Researcher: How does a nanobody grip a patch of strands and an adjoining loop where valines and aromatic rings lie among charged side chains and exposed backbone? That is the problem posed by this thioesterase domain-containing protein.

Target sequence: MIHTVHTVRVRYGETDPMKYVYYGNYAEYFEVARVELFRSIGIAYDEIENRGIWLLVSEYHTKYLKPARYDEVLEIHTFIKKLPDGVRIIFDYEIYNPKGEKITEASTTLFFLNAKTGRIMPCSDFLLDLMKPYF

Starting nanobody: QVQLVESGGGLVQPGGSLRLSCVASGFTLSTYGANWFRQAPGKEREFVAGVYAVGGITYYADSVKGRFTVSRDDAKNTVYLQMNSLKPEDTGVYYCKRRGSGIDGELWGQGTQVTVSS

In silico complex, binder last:
Amino acid sequence: MIHTVHTVRVRYGETDPMKYVYYGNYAEYFEVARVELFRSIGIAYDEIENRGIWLLVSEYHTKYLKPARYDEVLEIHTFIKKLPDGVRIIFDYEIYNPKGEKITEASTTLFFLNAKTGRIMPCSDFLLDLMKPYF
Amino acid sequence: QVQLVESGGGLVQPGGSLRLSCVASGFTLSTYGANWFRQAPGKEREFVAGVYAVGGITYYADSVKGRFTVSRDDAKNTVYLQMNSLKPEDTGVYYCKRRGSGIDGELWGQGTQVTVSS
Repeated sequence: MIHTVHTVRVRYGETDPMKYVYYGNYAEYFEVARVELFRSIGIAYDEIENRGIWLLVSEYHTKYLKPARYDEVLEIHTFIKKLPDGVRIIFDYEIYNPKGEKITEASTTLFFLNAKTGRIMPCSDFLLDLMKPYF
Repeated sequence: QVQLVESGGGLVQPGGSLRLSCVASGFTLSTYGANWFRQAPGKEREFVAGVYAVGGITYYADSVKGRFTVSRDDAKNTVYLQMNSLKPEDTGVYYCKRRGSGIDGELWGQGTQVTVSS
């Protein structure tokens, strides 16, 4: 599997009047997580797009277990557990707080789109070749 | 198989010092980071200190801040807890826990006993 870890320091503007991270801001943390995962296997996200491959989110599932607060440093674990075998790729996420508590579990399902034709396509051989060494 | 093994516990007088070790096998501990927890008899486990996978970021419970130091030696796949100025309230079983579940779920060590008394 592919496993990466990155950190996010919670910003004041990411919190709501209850002083917790607003649930909608987690999607942005996971977008960064996907970008960092691709960098860890040797490709910048905009290079994927420059090759005519678009990734569109079709499903987003999140389980919020505990809140996060301003200035906490969150540790985000990101996984690709299965090599893509079709038109979809699944990312799994776990967020840990300073005390080592898991505060969030999530997943995103994305599909591959050919930017030139606008059609759904299987995962390209280029991306598969980058991922295969981890499987 | 993956495991964590704690060592370095023992009996020490108030004001003394101990150094705990947590050795990982079957995975690379530095890619996960680690936390130390402790449990006194009849109480719940409580967080003591931890080190993140990324950037060597460390965190401490208020009750141990300034007295305890967590560190890691990635070459030895080991995390340490240096405990100084020990108090009777520090008595308990000290557990090492991996940050993150991985494929194999939560991972705890067996614990090492620390007893602070005269």

Modeller: It has to cover nonpolar surface while giving polar groups partners. Every structure and binding change here is a computational prediction, not an observation. Numbering runs sequentially along each chain, without an antibody scheme, and swaps are always in the binder.

At the start, binder Y32 in CDR1 rests against target H3. In CDR2, Y52 lies across target V73, E75 and P98, and binder Y59 also meets that proline. In CDR3, R99 forms a salt bridge with target E75. Each design is compared with the template, meaning the best so far.

Researcher: Would Y32I, Y52H and Y59P be a step backward?

Modeller: Yes, predicted binding worsens greatly. These tyrosines cover target H3, V73, E75 and P98, and their replacements offer less surface. The variant has no reliable pose, so its new contacts are unknown.

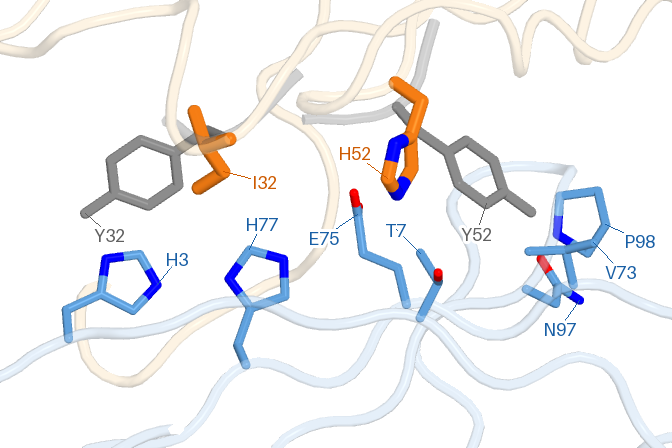
Y52H and Y32I overlaid on the template's pose near target H3, V73 and E75, with old side chains gray, new ones orange and target residues blue. Only one of the repeated predictions is pictured each time, with dashes for its possible hydrogen bonds; the discussion ignores those that don't recur across predictions.

Researcher: Is Y59R with G100L harmful or helpful to the complex?

Modeller: Very harmful, by prediction. Binder Y59 leans on target P98, while binder G100 only grazes target H77, E94 and Y96. Leucine may not fit where glycine does, but without a dependable pose that remains an inference.

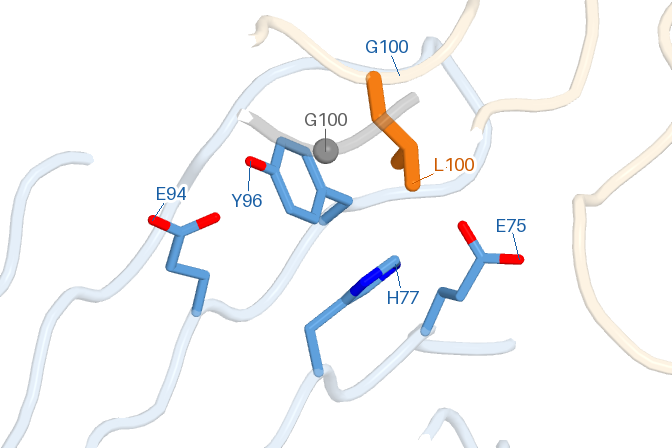
G100L beside target H77, E94 and Y96.

Researcher: What would you anticipate from Y59Q with R99M?

Modeller: A steep predicted decline, with no settled placement. Besides pairing with target E75, the arginine hydrogen-bonds to the backbone of target N97 and P98. Methionine can do neither job, though losing the tyrosine may matter too.

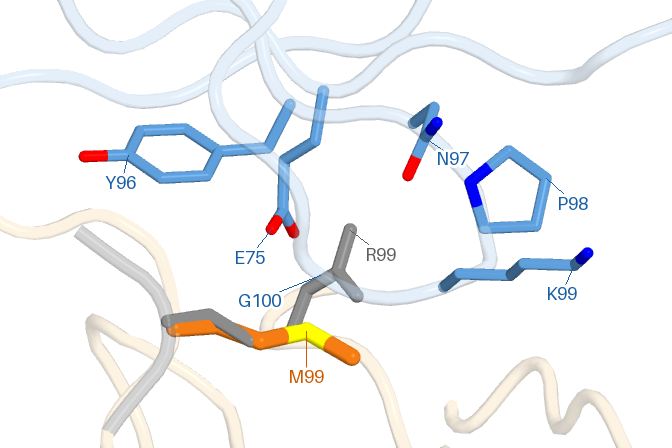
R99M overlaid on the template's pose near target E75, N97 and P98.

Researcher: Would Y52E with S101D make a stronger or a weaker candidate?

Modeller: Much weaker, the model suggests. Binder Y52 touches target E75, and binder S101 hydrogen-bonds to target E94 and Y96. Each swap would put an acid near an acid, so repulsion is plausible, although the new arrangement is uncertain.

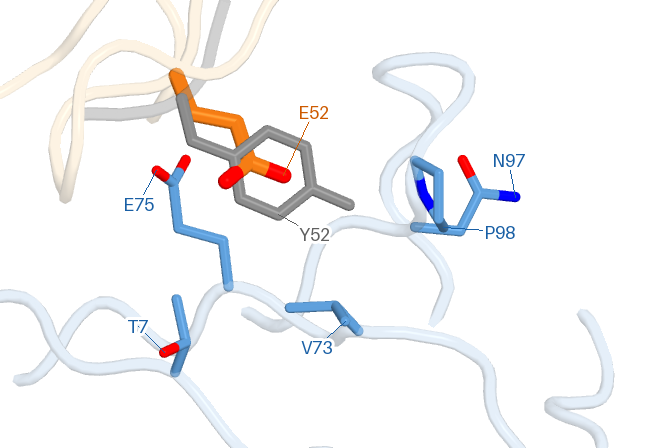
Y52E beside target V73, E75 and P98.

Researcher: Would Y59P with R99E set the binder back?

Modeller: Yes, computed binding falls sharply, and no clear pose emerges. The positive partner of target E75 becomes negative, while proline removes the aromatic ring against target P98 and may distort the binder's strand.

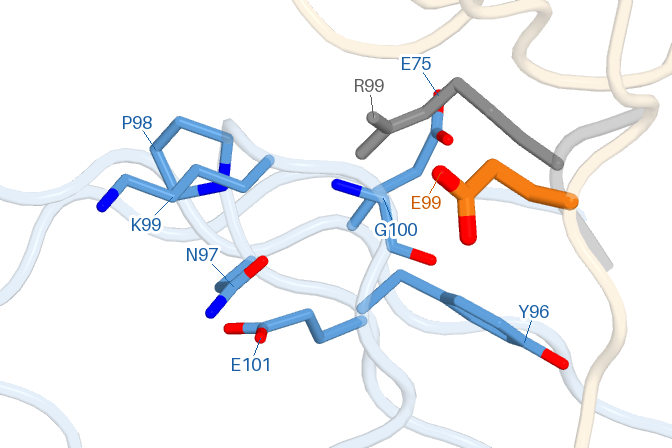
R99E overlaid on the template's pose near target E75, N97 and P98.

Researcher: Do Y52N and Y59I hurt or help?

Modeller: They are predicted to hurt badly. Both tyrosines meet target P98, and binder Y52 also hydrogen-bonds to the backbone of target V73. Asparagine is polar but probably cannot reproduce that geometry. There is no trustworthy pose to check.

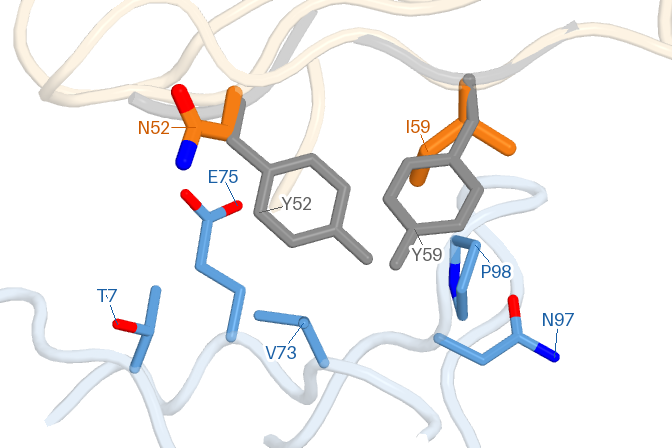
Y52N and Y59I overlaid on the template's pose near target V73, E75 and P98.

Researcher: What outcome would you expect from Y32G with Y52Q?

Modeller: A large drop in modelled binding, with the binder's position unresolved. Glycine leaves no side chain for target H3, and glutamine lacks the flat face that covers target V73 and P98. Either loss could contribute.

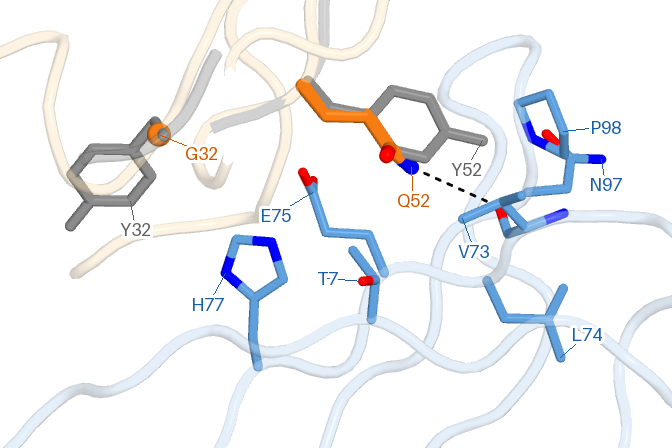
Y52Q and Y32G with target V73, E75, H77 and P98.

Researcher: Is the design with Y59R and G100S stronger or weaker?

Modeller: Far weaker in the prediction, again lacking a credible pose. The ring against target P98 is gone, and the glycine near target Y96 gains a side chain. Serine is much smaller than the earlier leucine, but both designs carry Y59R, so the causes stay entangled.

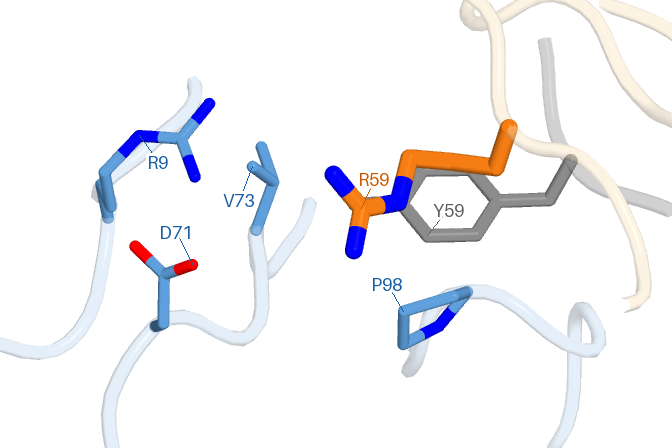
Y59R with target R9, D71, V73 and P98.

Researcher: Would T28A, G55D and S101P be a step backward?

Modeller: No, a large predicted step forward, and this design becomes the template. Binder S101 hydrogen-bonds to target E94 and Y96, whereas proline gives up those bonds and nestles against target H77, F79, E94 and Y96. Its nonpolar ring plausibly suits this largely aromatic patch and may stiffen CDR3.

Binder D55 adds a hydrogen bond to target T7 where glycine has no lasting contact, and position 28 has none before or after. Elsewhere, binder N35 gains a bond to the backbone of target P98, while binder I103 leaves target M1. No single swap can take the credit.

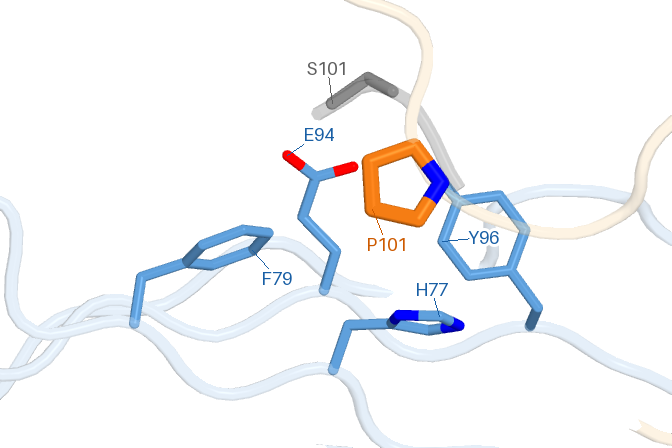
S101P beside target H77, F79, E94 and Y96.

Researcher: On that template, is Y52Q with A53V harmful or helpful?

Modeller: Very harmful, as computed, with no firm placement. The ring over target V73 and P98 disappears. Binder A53 sits against target V5 and bonds through its backbone to target E75, an arrangement that branched valine might crowd.

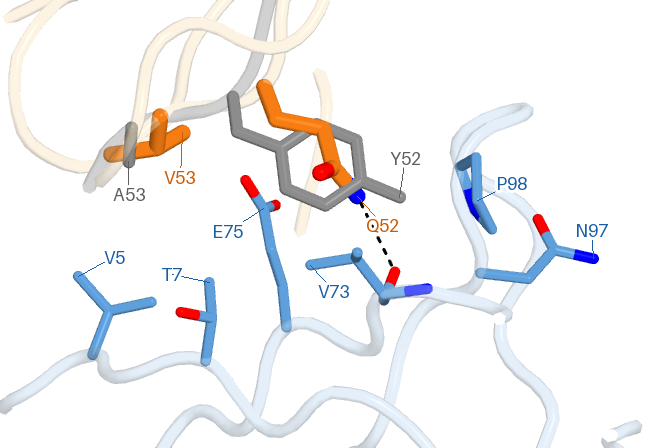
Y52Q and A53V near target V5, V73, E75 and P98.

Researcher: What would you anticipate from Y52G, D55I and Y59R?

Modeller: A decline in predicted binding. Binder G52 merely brushes target E75, and binder I55 loses the bond to target T7. In this template, Y59 also touches target V73 and bonds to its backbone; arginine instead lies against target P98 and K99.

Binder N35 loses its bond to target P98, and binder F47 leaves target K99. However, binder T31, A53 and I103 gain packing against target V5, E75 and M1, respectively, which may soften the loss.

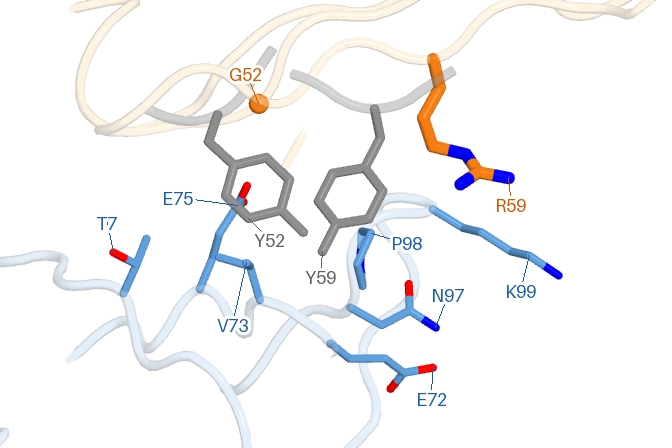
Y52G and Y59R near target V73, E75, P98 and K99.

Researcher: Would Y52W with G100E be a stronger or a weaker candidate?

Modeller: Much weaker, according to the model, which cannot place it reliably. Tryptophan is aromatic but bulkier, and lacks tyrosine's hydroxyl. The template's G100 now bonds through its backbone to target Y96, and glutamate might disturb that close approach.

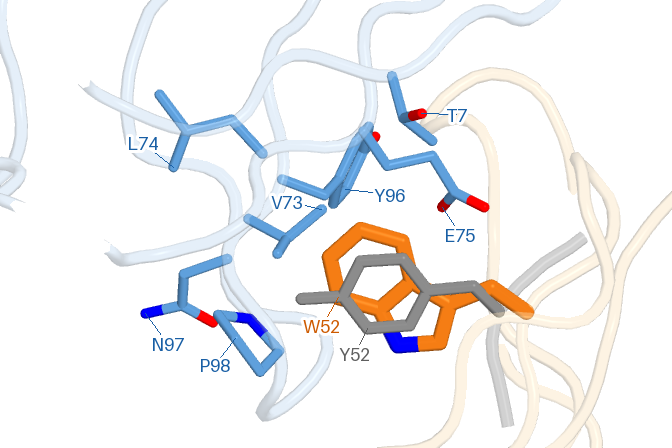
Y52W beside target V73, E75 and P98.

Researcher: Would Y32W, A53I and G100D lose ground?

Modeller: Yes, expected binding is far worse. Each swap enlarges a residue already in contact, at target H3, V5 and Y96, respectively. Crowding is a reasonable guess, with no convincing pose to confirm it.

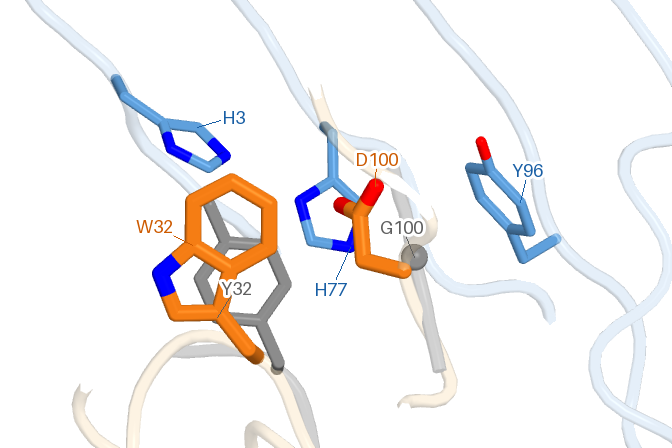
G100D and Y32W overlaid on the template's pose near target H3, H77 and Y96.

Researcher: Are Y32G, N35W and R99L harmful or helpful?

Modeller: Severely harmful in the prediction, leaving the pose uncertain. Binder N35 and R99 together hydrogen-bond to the target's loop backbone at N97, P98 and K99. Leucine's side chain offers neither hydrogen bonds nor charge, tryptophan may be too large, and the ring against target H3 goes too.

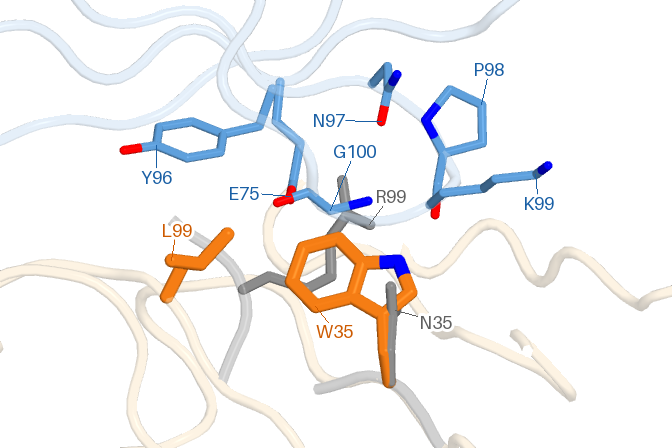
R99L and N35W overlaid on the template's pose near target E75, N97, P98 and K99.

Researcher: What do you expect from Y32G with G100S?

Modeller: A large computed decline. Binder G32 loses target H3 and only skims target E75, while binder S100 lacks the backbone bond to target Y96. Neighbouring binder P101 also comes away from target F79 and E94, suggesting that small swaps can unseat nearby packing.

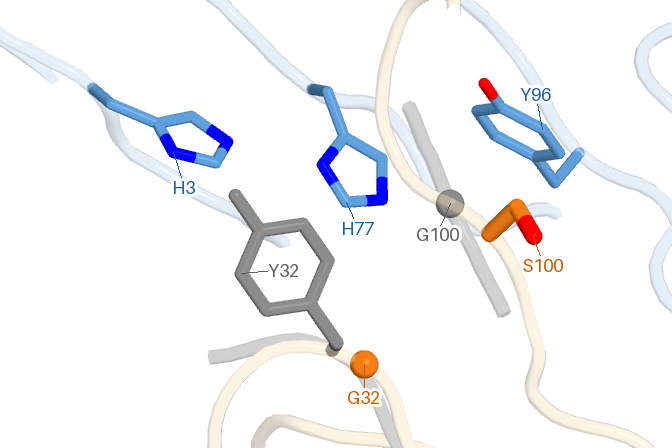
Y32G and G100S with target H3, H77 and Y96.

Researcher: Does R99F with G100F give a stronger or a weaker candidate?

Modeller: A far weaker one, by prediction, with no dependable pose. Phenylalanine might seem suited to the area around target Y96, but it cannot replace arginine's salt bridge and loop hydrogen bonds. A ring at binder position 100 may also obstruct the backbone's approach.

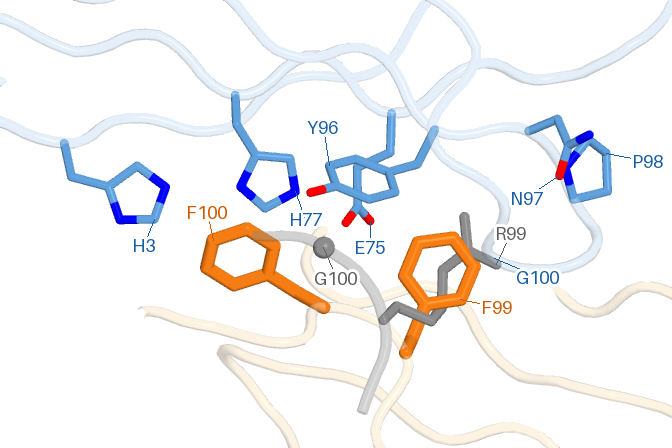
R99F and G100F near target E75, H77, Y96 and P98.

Researcher: Would A34V with E106A be a step backward?

Modeller: No, predicted binding improves, and both swaps join the template. Neither position steadily touches the target before or after, so the contacts do not explain the gain. Valine might firm up the binder's interior, or removing an acid might suit a site bearing glutamates.

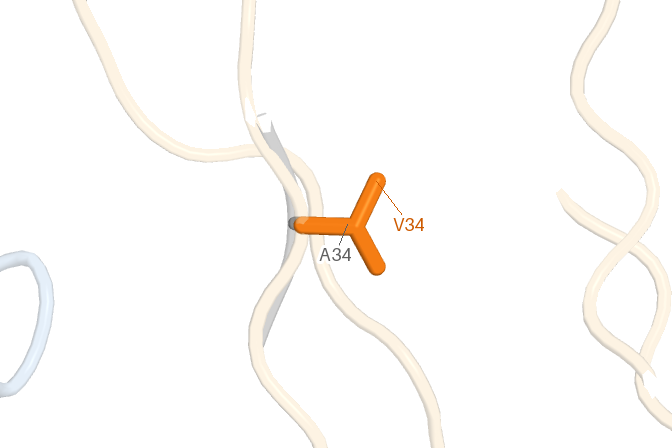
A34V, with no target residue close enough to be drawn.

Researcher: Is D55G with G100K harmful or helpful?

Modeller: Very harmful, as modelled, so the template stays. Glycine removes the side chain at target T7, and lysine adds bulk where the binder's backbone bonds to target Y96. Without a reliable pose, the new contacts are unknown.

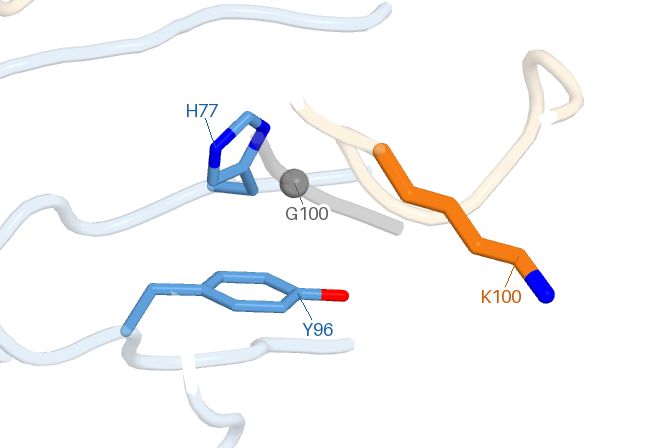
G100K beside target H77 and Y96.

Researcher: Which design comes out best overall?

Modeller: The one carrying T28A, A34V, G55D, S101P and E106A. It is predicted to bind far better than the start, with a confidently modelled interface.

Final sequence: QVQLVESGGGLVQPGGSLRLSCVASGFALSTYGVNWFRQAPGKEREFVAGVYAVDGITYYADSVKGRFTVSRDDAKNTVYLQMNSLKPEDTGVYYCKRRGPGIDGALWGQGTQVTVSS

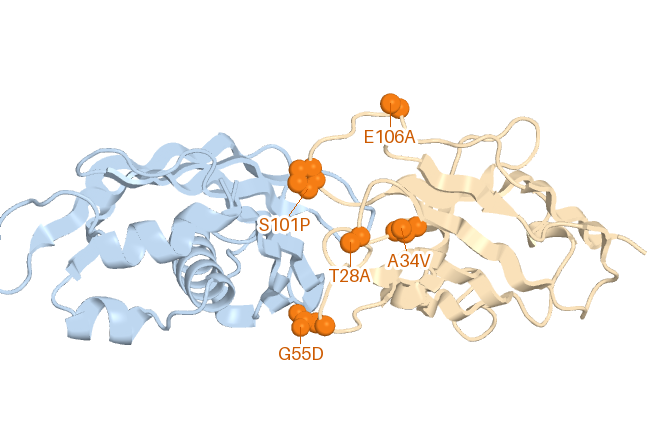
The whole final complex, with the target pale blue, the binder pale orange and side chains that differ from the start as orange spheres.

Researcher: What does this target want from a binder?

Modeller: The predictions favor rings for packing, surrounded by well-placed polar partners. Binder Y52 and Y59 cover target V73 and P98 and bond to the valine's backbone, while binder Y32 meets target H3 and H77. Binder P101 fits against target H77, F79, E94 and Y96, and framework F47 rests on target K99.

For polar contacts, they favor binder R99 pairing with target E75, binder N35 joining that arginine in holding the loop backbone, and binder D55 bonding to target T7. Glycine at binder position 100 appears to let the backbone reach target Y96. Binder V34 and A106 are favored as a pair without direct contact.

They argue against replacing the interface tyrosines, removing or reversing the charge of binder R99, or enlarging binder A53 or G100. Because every design combines swaps, these are preferences inferred across combinations, with no single position tested alone.